Editing a minibinder against a single-stranded DNA-binding protein

The surface that this binder covers is a stretch of beta sheet with a short helix and loops beside it. It belongs to the SSB domain of the single-stranded DNA-binding protein from Mesorhizobium japonicum. The binder is a helical protein of 69 residues.

Target sequence: VNKVILVGNLGADPEIRRLNSGEPVVNIRIATSESWRDKNSGERKEKTEWHNVVIFNEGIAKVAEQYLKKGMKVYVEGQLQTRKWQDQTGADKYTTEVVLQRFRGEL

Starting binder sequence: SREEREIERRLRRIRRVAERIAERNGDREGEDFLAASLLLFVAANPENEELAFRIALRILDEFIEARRQ

Folding the sequences together gives this model.
């Protein structure tokens, strides 16, 4: 099963671009935070993780463009996807993203 | 149907998260989170948009009603 659930805050307004097909692509960053008390020091600790979320769905793209703003808390459900690309030196690079599409295999 | 059960299962999960947010940060924050998240969910299900919308509205209404005492 490849399913990711994120609950967190938008780190910036969504970024929107279009593919050659005319399909929109929306990129958002979601911050998830976890806090706990350190048993040794009694000090409150916090860890924030940043997630790149890519949206290929036209309906979601419209919602993101019109209504989503930096700081809003949202629930998203998607899939991990790792894409390979090459930088200007020809070196392979790998980027892992959470992709929001119509759910496949579970719909 | 199988699709209906899956949609309801996922929407109930979102509601449970909203309930925890409301407990920690207040009813308004829970409602705002739930509304935004339900809107995104419905938009993600174009083939079942009407069904997802109806279930989402019921869940939002139930969430609001449960907090009016």
């Amino acid at each position: 099963v490849n399913k990711v659930i994120l609950v967190g805050n938008l780190g910036a307004d969504p970024e929107i671009r279009r593919l050659n097909s005319g399909e929109p692509v929306v990129n958002i960053r979601i911050a998830t935070s976890e806090s706990w008390r350190d048993k040794n020091s009694g000090e409150r600790k916090e860890k924030t993780e940043w997630h790149n979320v890519v949206i290929f769905n036209e309906g979601i793209a419209k919602v993101a463009e019109q209504y989503l703003k930096k700081g809003m808390k949202v629930y998203v459900e998607g899939q991990l996807q790792t894409r390979k690309w090459q930088d200007q030196t020809g070196a392979d690079k790998y980027t892992t993203e959470v992709v929001l599409q119509r759910f496949r295999g579970e719909l | 149907s199988r699709e209906e059960r899956e949609i309801e299962r996922r929407l109930r999960r979102i509601r449970r998260v909203a309930e925890r947010i409301a407990e920690r940060n207040g009813d308004r924050e829970g409602e705002d989170f739930l509304a935004a998240s339900l809107l995104l969910f419905v938009a993600a299900n174009p083939e079942n948009e009407e069904l997802a919308f109806r279930i989402a509205l019921r869940i939002l209404d139930e969430f609001i009603e449960a907090r009016r005492q």

At the start, R10 and R13 in the binder's first helix form salt bridges with target E77, while R13, I14 and V17 gather around target Y75. In the second helix, F33 and S37 face the sheet, and L39, L40, A43 and A44 meet the target helix. All structures and outcomes here come from computation, not from measurement. Each trial edits the reference, meaning the best design so far, and is compared with it.

Trial 1 makes the loop edit E47D, and predicted affinity is higher. The glutamate has no lasting partner, whereas the shorter aspartate forms a salt bridge with target R102. The charge is the same, so its placement may be what matters. Binder E3, E6 and I7 also settle against target F103. E47D enters the reference.

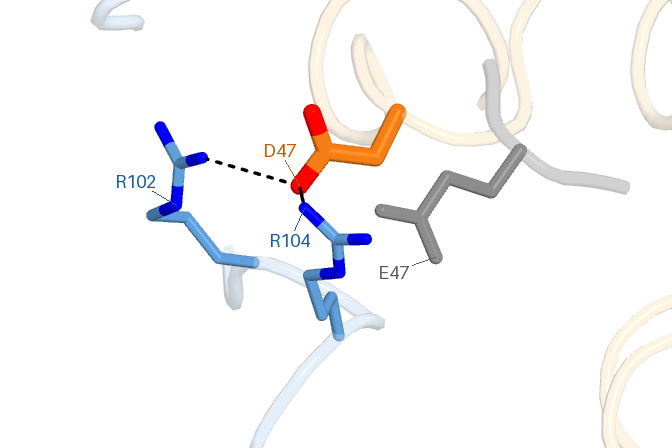
E47D near target R102 and R104, with the old side chain in gray, the new one in orange and target residues in blue. These views use one predicted model apiece and draw its polar contacts as dashes; only those that persist from model to model count as bonds in the text.

Trial 2 introduces A36L in the second helix and leaves predicted binding about unchanged. Alanine only grazes target L68, K73 and V74, while leucine rests against L68. The binder shifts and its first helix leaves target F103, which may offset the added packing. The edit is set aside.

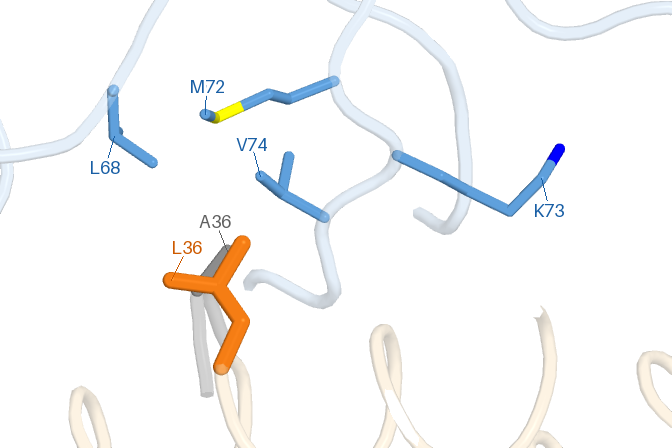
A36L beside target L68, M72, K73 and V74.

With S37F in trial 3, computed binding goes down sharply. The serine lies against target Y75 and hydrogen-bonds to its backbone. With phenylalanine, the binder cannot be placed reliably. A large ring probably does not fit so close to the strand, and it cannot supply that bond.

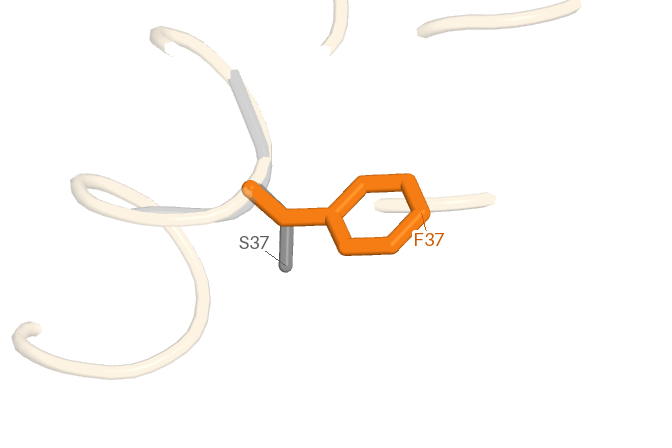
S37F, with the old binder superimposed on the new pose and no target residue near enough to show.

Trial 4 combines S37N+N45F+P46A and comes out about level in the prediction. N37 hydrogen-bonds to the backbone of target K73 as well as Y75. In the binder's loop, F45 still touches target F103 but loses the hydrogen bond to its backbone, and A46 gives up proline's contact with target R102. Gains and losses may cancel in the shifted pose, and the reference stands.

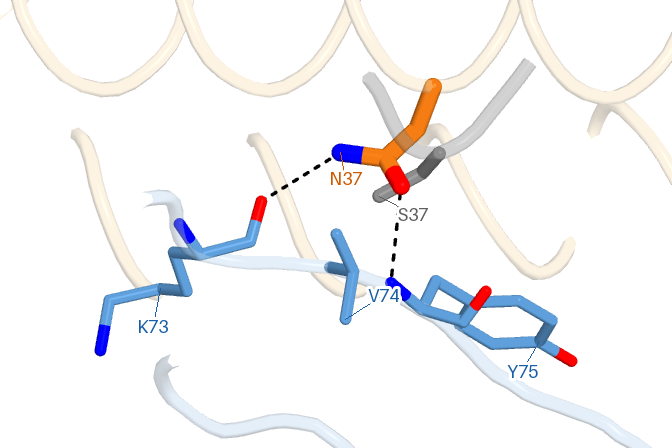
S37N beside target K73, V74 and Y75.

Trial 5, E6M in the first helix, is predicted to bind worse. Glutamate lies against target F103, but methionine only brushes target E106 and L107. Binder E3 and I7 also leave F103, and new contacts from R2 and E3 to target L107 apparently do not compensate.

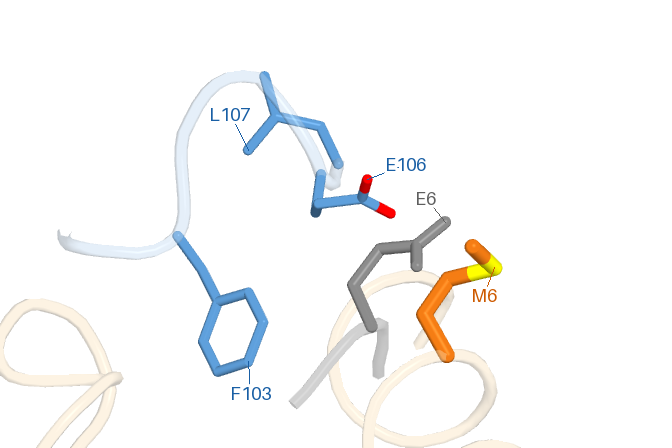
E6M with target F103, E106 and L107.

In trial 6, I14M makes little difference to predicted affinity. Both side chains lean on target Y75, suggesting that either nonpolar shape serves. Elsewhere the first helix gains contacts with target E106 while the second loses some of its own. The reference retains isoleucine.

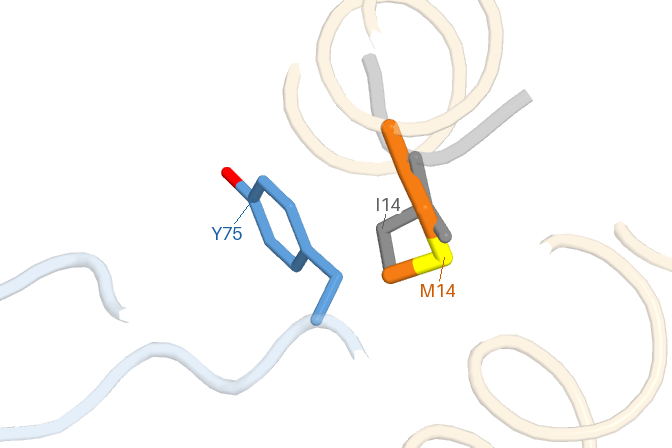
I14M beside target Y75.

Trial 7 tests S37N+N45F+R68A, and computed binding holds roughly steady. N37 again bonds to the backbone of target K73 and Y75. F45 loses the hold that asparagine has on target F103 and merely skims target R104 and G105, while the first helix also leaves F103 as the binder moves. Position 68, in the third helix, has no stable contact in either form. None of these edits is kept.

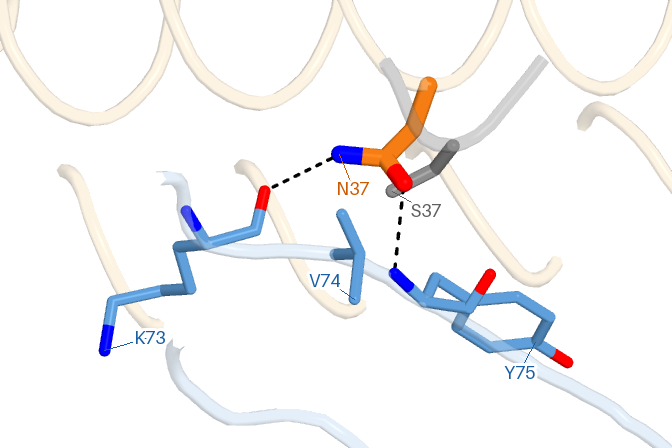
S37N with target K73, V74 and Y75.

For D47S in trial 8, predicted binding is probably reduced. The salt bridge to target R102 becomes a hydrogen bond, and the first helix loses target F103. A neutral hydroxyl should attract arginine less than a well-placed carboxylate does, which could explain a decline. Aspartate stays.

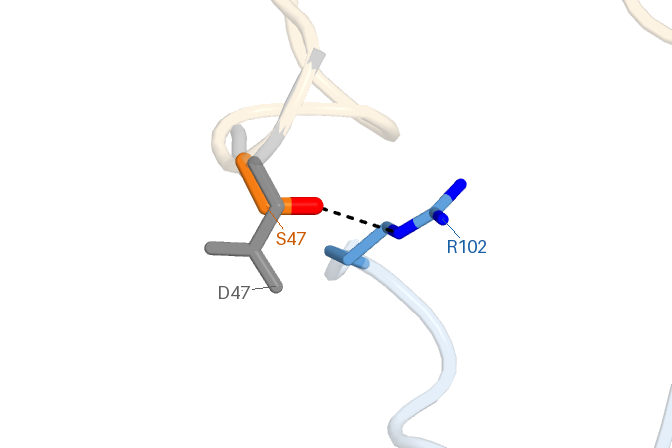
D47S near target R102, with the old binder superimposed on the new pose.

Trial 9 brings together A36L+S37N+E65R and comes out far ahead in the prediction. L36 reaches target L68 and M72, where alanine offers little packing, and N37 adds the backbone bond to target K73 while keeping the one to Y75. R65, like the glutamate before it, has no regular target partner. The binder shifts, releasing target F103 from its first helix and gaining contacts with target N57, G59 and V63. A36L alone gave no gain, nor did S37N in other company, so the two may cooperate, although a contribution from E65R cannot be excluded. All three join the reference.

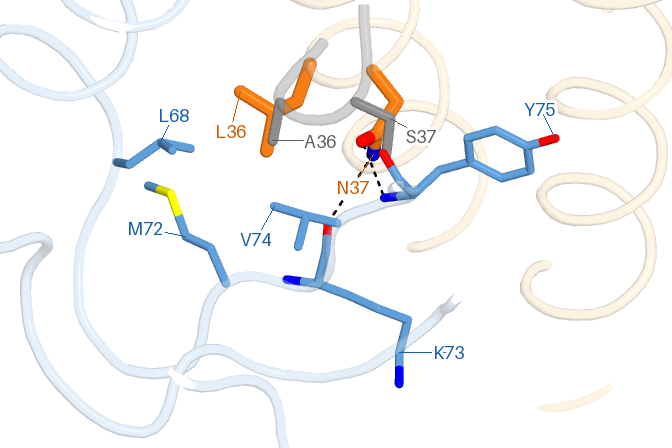
S37N and A36L with target L68, M72, K73, V74 and Y75.

In trial 10, L39P+N45F gives much lower predicted affinity. Leucine sits against target V63, whereas proline hardly reaches V63 or Y67. Position 45 touches target F103 before and after. Proline lacks the backbone NH that a helix needs and may distort the second helix, but the trial does not separate the two edits.

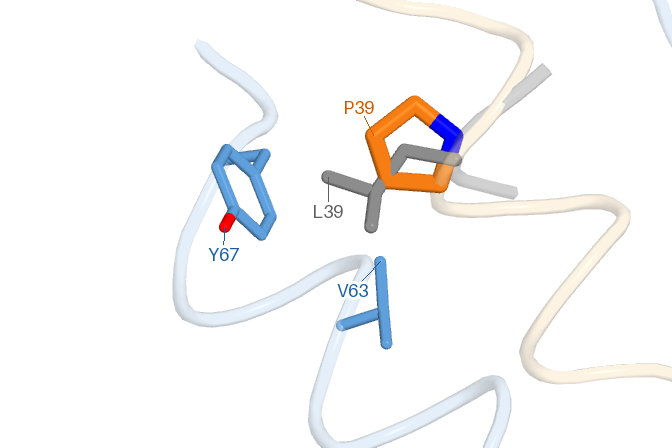
L39P near target V63 and Y67.

Trial 11, R13Y+A43W, falls far behind in the prediction. R13 packs against target I5 and Y75, hydrogen-bonds to Y75 and pairs with E77, and tyrosine retains only a glancing contact with Y75. Tryptophan trades alanine's close approach to target G59 for V63 and Y67, and the binder moves. Lost polar bonds, added bulk or both could be responsible.

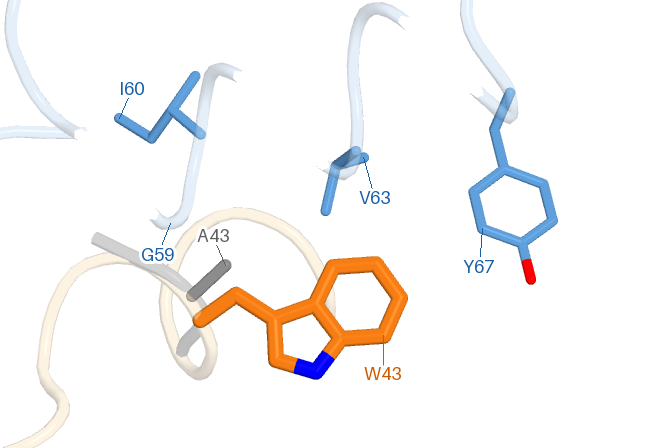
A43W with target G59, I60, V63 and Y67.

Trial 12 takes N45F alone, and computed binding goes down. Either side chain contacts target F103, so the local contacts do not explain the result. The cost may lie farther away, where binder R13 loses its packing against target I5 and Y75, and A44 loses its backbone hydrogen bond to target N57. The reference keeps asparagine.

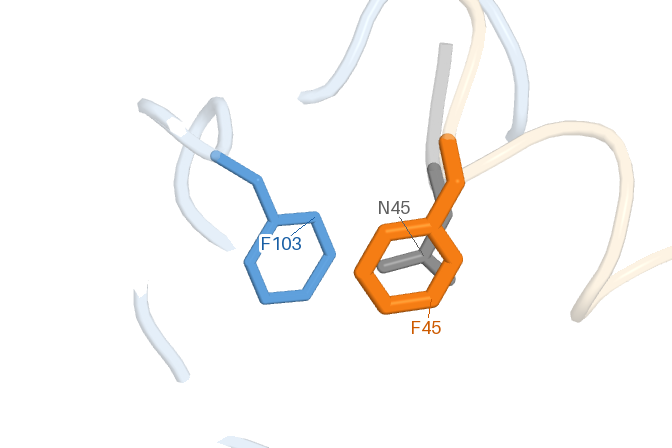
N45F beside target F103.

With R9Y+L36Y in trial 13, predicted binding is greatly reduced. Position 9 has no persistent contact either way. Y36 keeps leucine's partners, target L68 and M72, and adds packing with target Y67 and hydrogen bonds to the backbone of Y67 and L68. However, binder R13, I21 and L39 lose packing against target Y75, K73 and V63, respectively. The larger ring may win local contacts at the expense of the wider fit, though R9Y could also play a part.

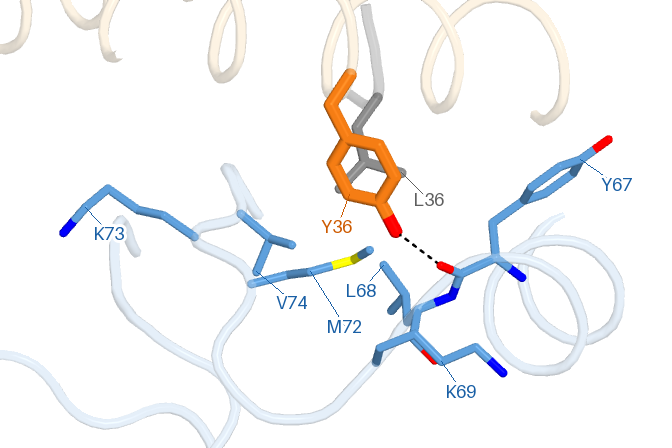
L36Y among target Y67, L68, K69, M72, K73 and V74.

Trial 14 pairs E6N+N37V and is predicted to bind far worse. No dependable pose emerges. In the reference, E6 has no steady partner while N37 bonds to the target backbone, making N37V the likelier cause. Valine, like phenylalanine, has no side-chain group for those bonds.

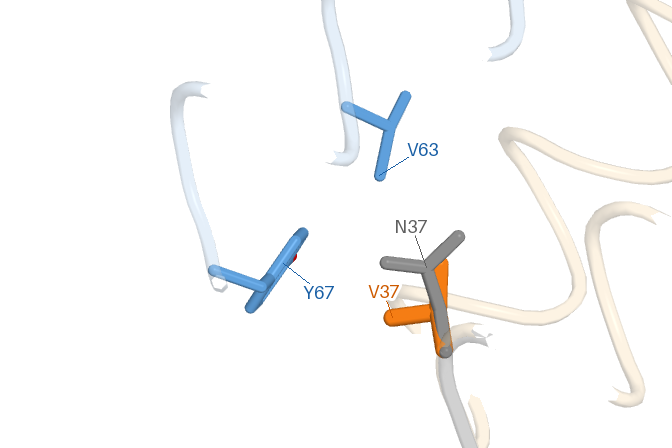
N37V with target V63 and Y67, the old binder superimposed on the new pose.

Trial 15 applies R15G+A43G+N48Y, with predicted affinity about the same. In the binder's loop, Y48 reaches target F103, where asparagine has no lasting contact. G43 loses alanine's packing against target G59, and position 15 remains off the interface. Glycine tends to destabilize helices, so the two glycines may cancel a benefit from tyrosine. The reference is unchanged.

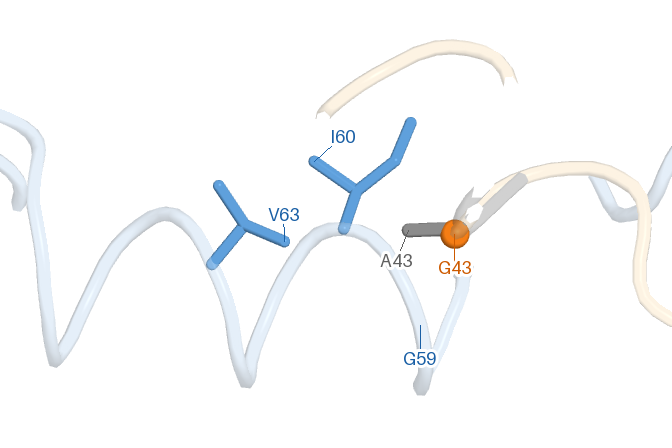
A43G near target G59, I60 and V63.

In trial 16, L39F leaves computed binding essentially where it is. The side chain switches from target V63 to Y67 and the binder shifts, with R10 gaining packing on the sheet as R13 and I21 lose it. The exchange appears even, and leucine remains.

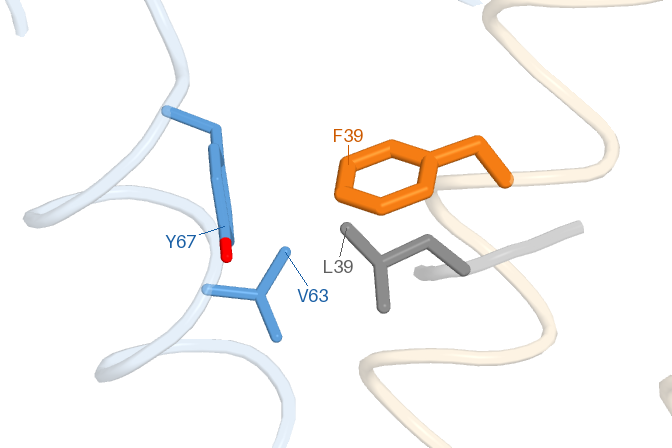
L39F with target V63 and Y67.

Trial 17 makes F33W+L39M+D47E, and predicted affinity is much lower. In the reference, F33 fits against target V7, K73 and V74, L39 meets target V63, and D47 no longer has a steady partner. The variant has no trustworthy pose to compare. Tryptophan may be too large for the site on the sheet, but no single edit can be blamed.

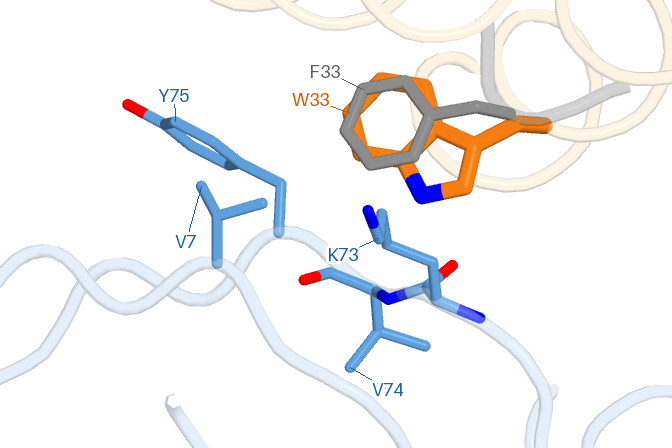
F33W with target V7, K73, V74 and Y75.

Trial 18 isolates N48Y, and predicted binding is improved. A loop position that had no stable contact now lays an aromatic side chain against target F103, plausibly burying nonpolar surface. Binder E6 also picks up target L107. This supports the idea that the glycine edits mask a gain in trial 15. N48Y is carried forward.

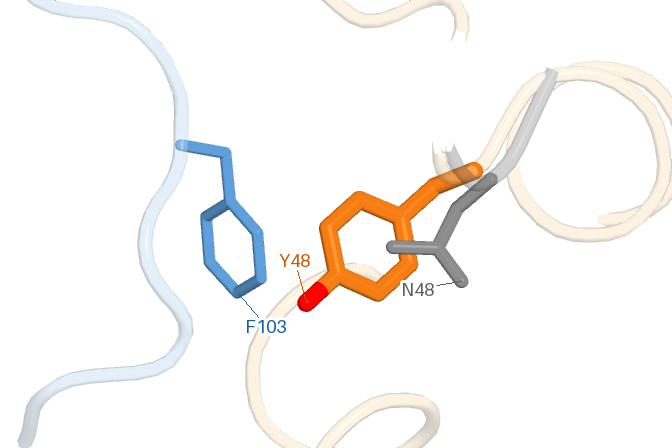
N48Y beside target F103.

Trial 19 adds V17I+N45F and comes out ahead in the prediction. Isoleucine keeps valine's contacts with target V7 and Y75 while offering slightly more nonpolar surface. F45 touches target L107 as well as F103. Since N45F alone was unfavorable in trial 12, either V17I supplies the gain or the new setting, which includes Y48, suits F45 better. Both edits are kept.

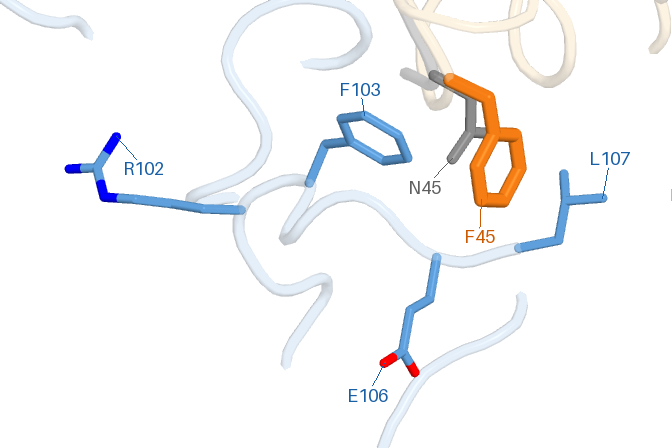
N45F with target R102, F103, E106 and L107.

The best design overall carries V17I+A36L+S37N+N45F+D47 in place of E47, together with N48Y+E65R. It is predicted to bind far better than the starting binder, and its interface is modelled with confidence.

Final binder sequence: SREEREIERRLRRIRRIAERIAERNGDREGEDFLALNLLLFVAAFPDYEELAFRIALRILDEFIRARRQ

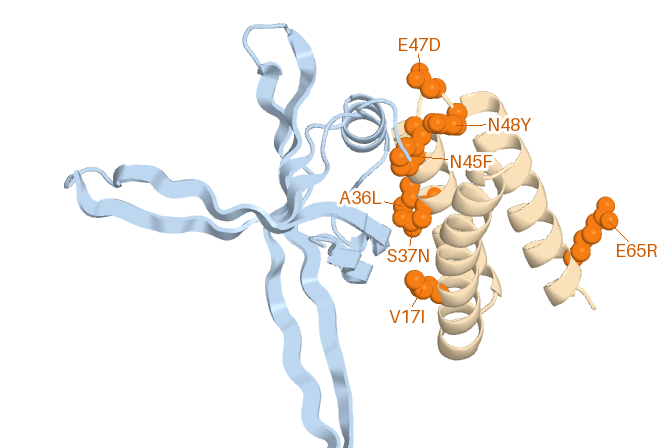
The whole final complex, with the target in pale blue, the binder in pale orange and side chains that differ from the start as orange spheres.

Against this target, the predictions favor a compact polar side chain at binder position 37 that can bond to the strand backbone, as asparagine does at target K73 and Y75. Around it they favor nonpolar packing, with I14, I17 and F33 on the sheet, L36 against target L68, and L39 and L40 against target V63. The best design keeps small alanines at 43 and 44 next to the target helix, and arginines at 10 and 13 paired with target E77. In the binder's loop, tyrosine at 48 is favored against target F103, while support for phenylalanine at 45 depends on its company. Aspartate is the preferred residue tried at 47, although it ends up against target F103 without its early salt bridge.

The predictions argue against nonpolar replacements at binder position 37 and methionine at 6. With less certainty, because the edits came in groups, they also argue against proline at 39, the loss of arginine at 13, and larger aromatic side chains at 33, 36 or 43. Added contacts look most useful when the binder keeps its fit along both the target's sheet and its helix.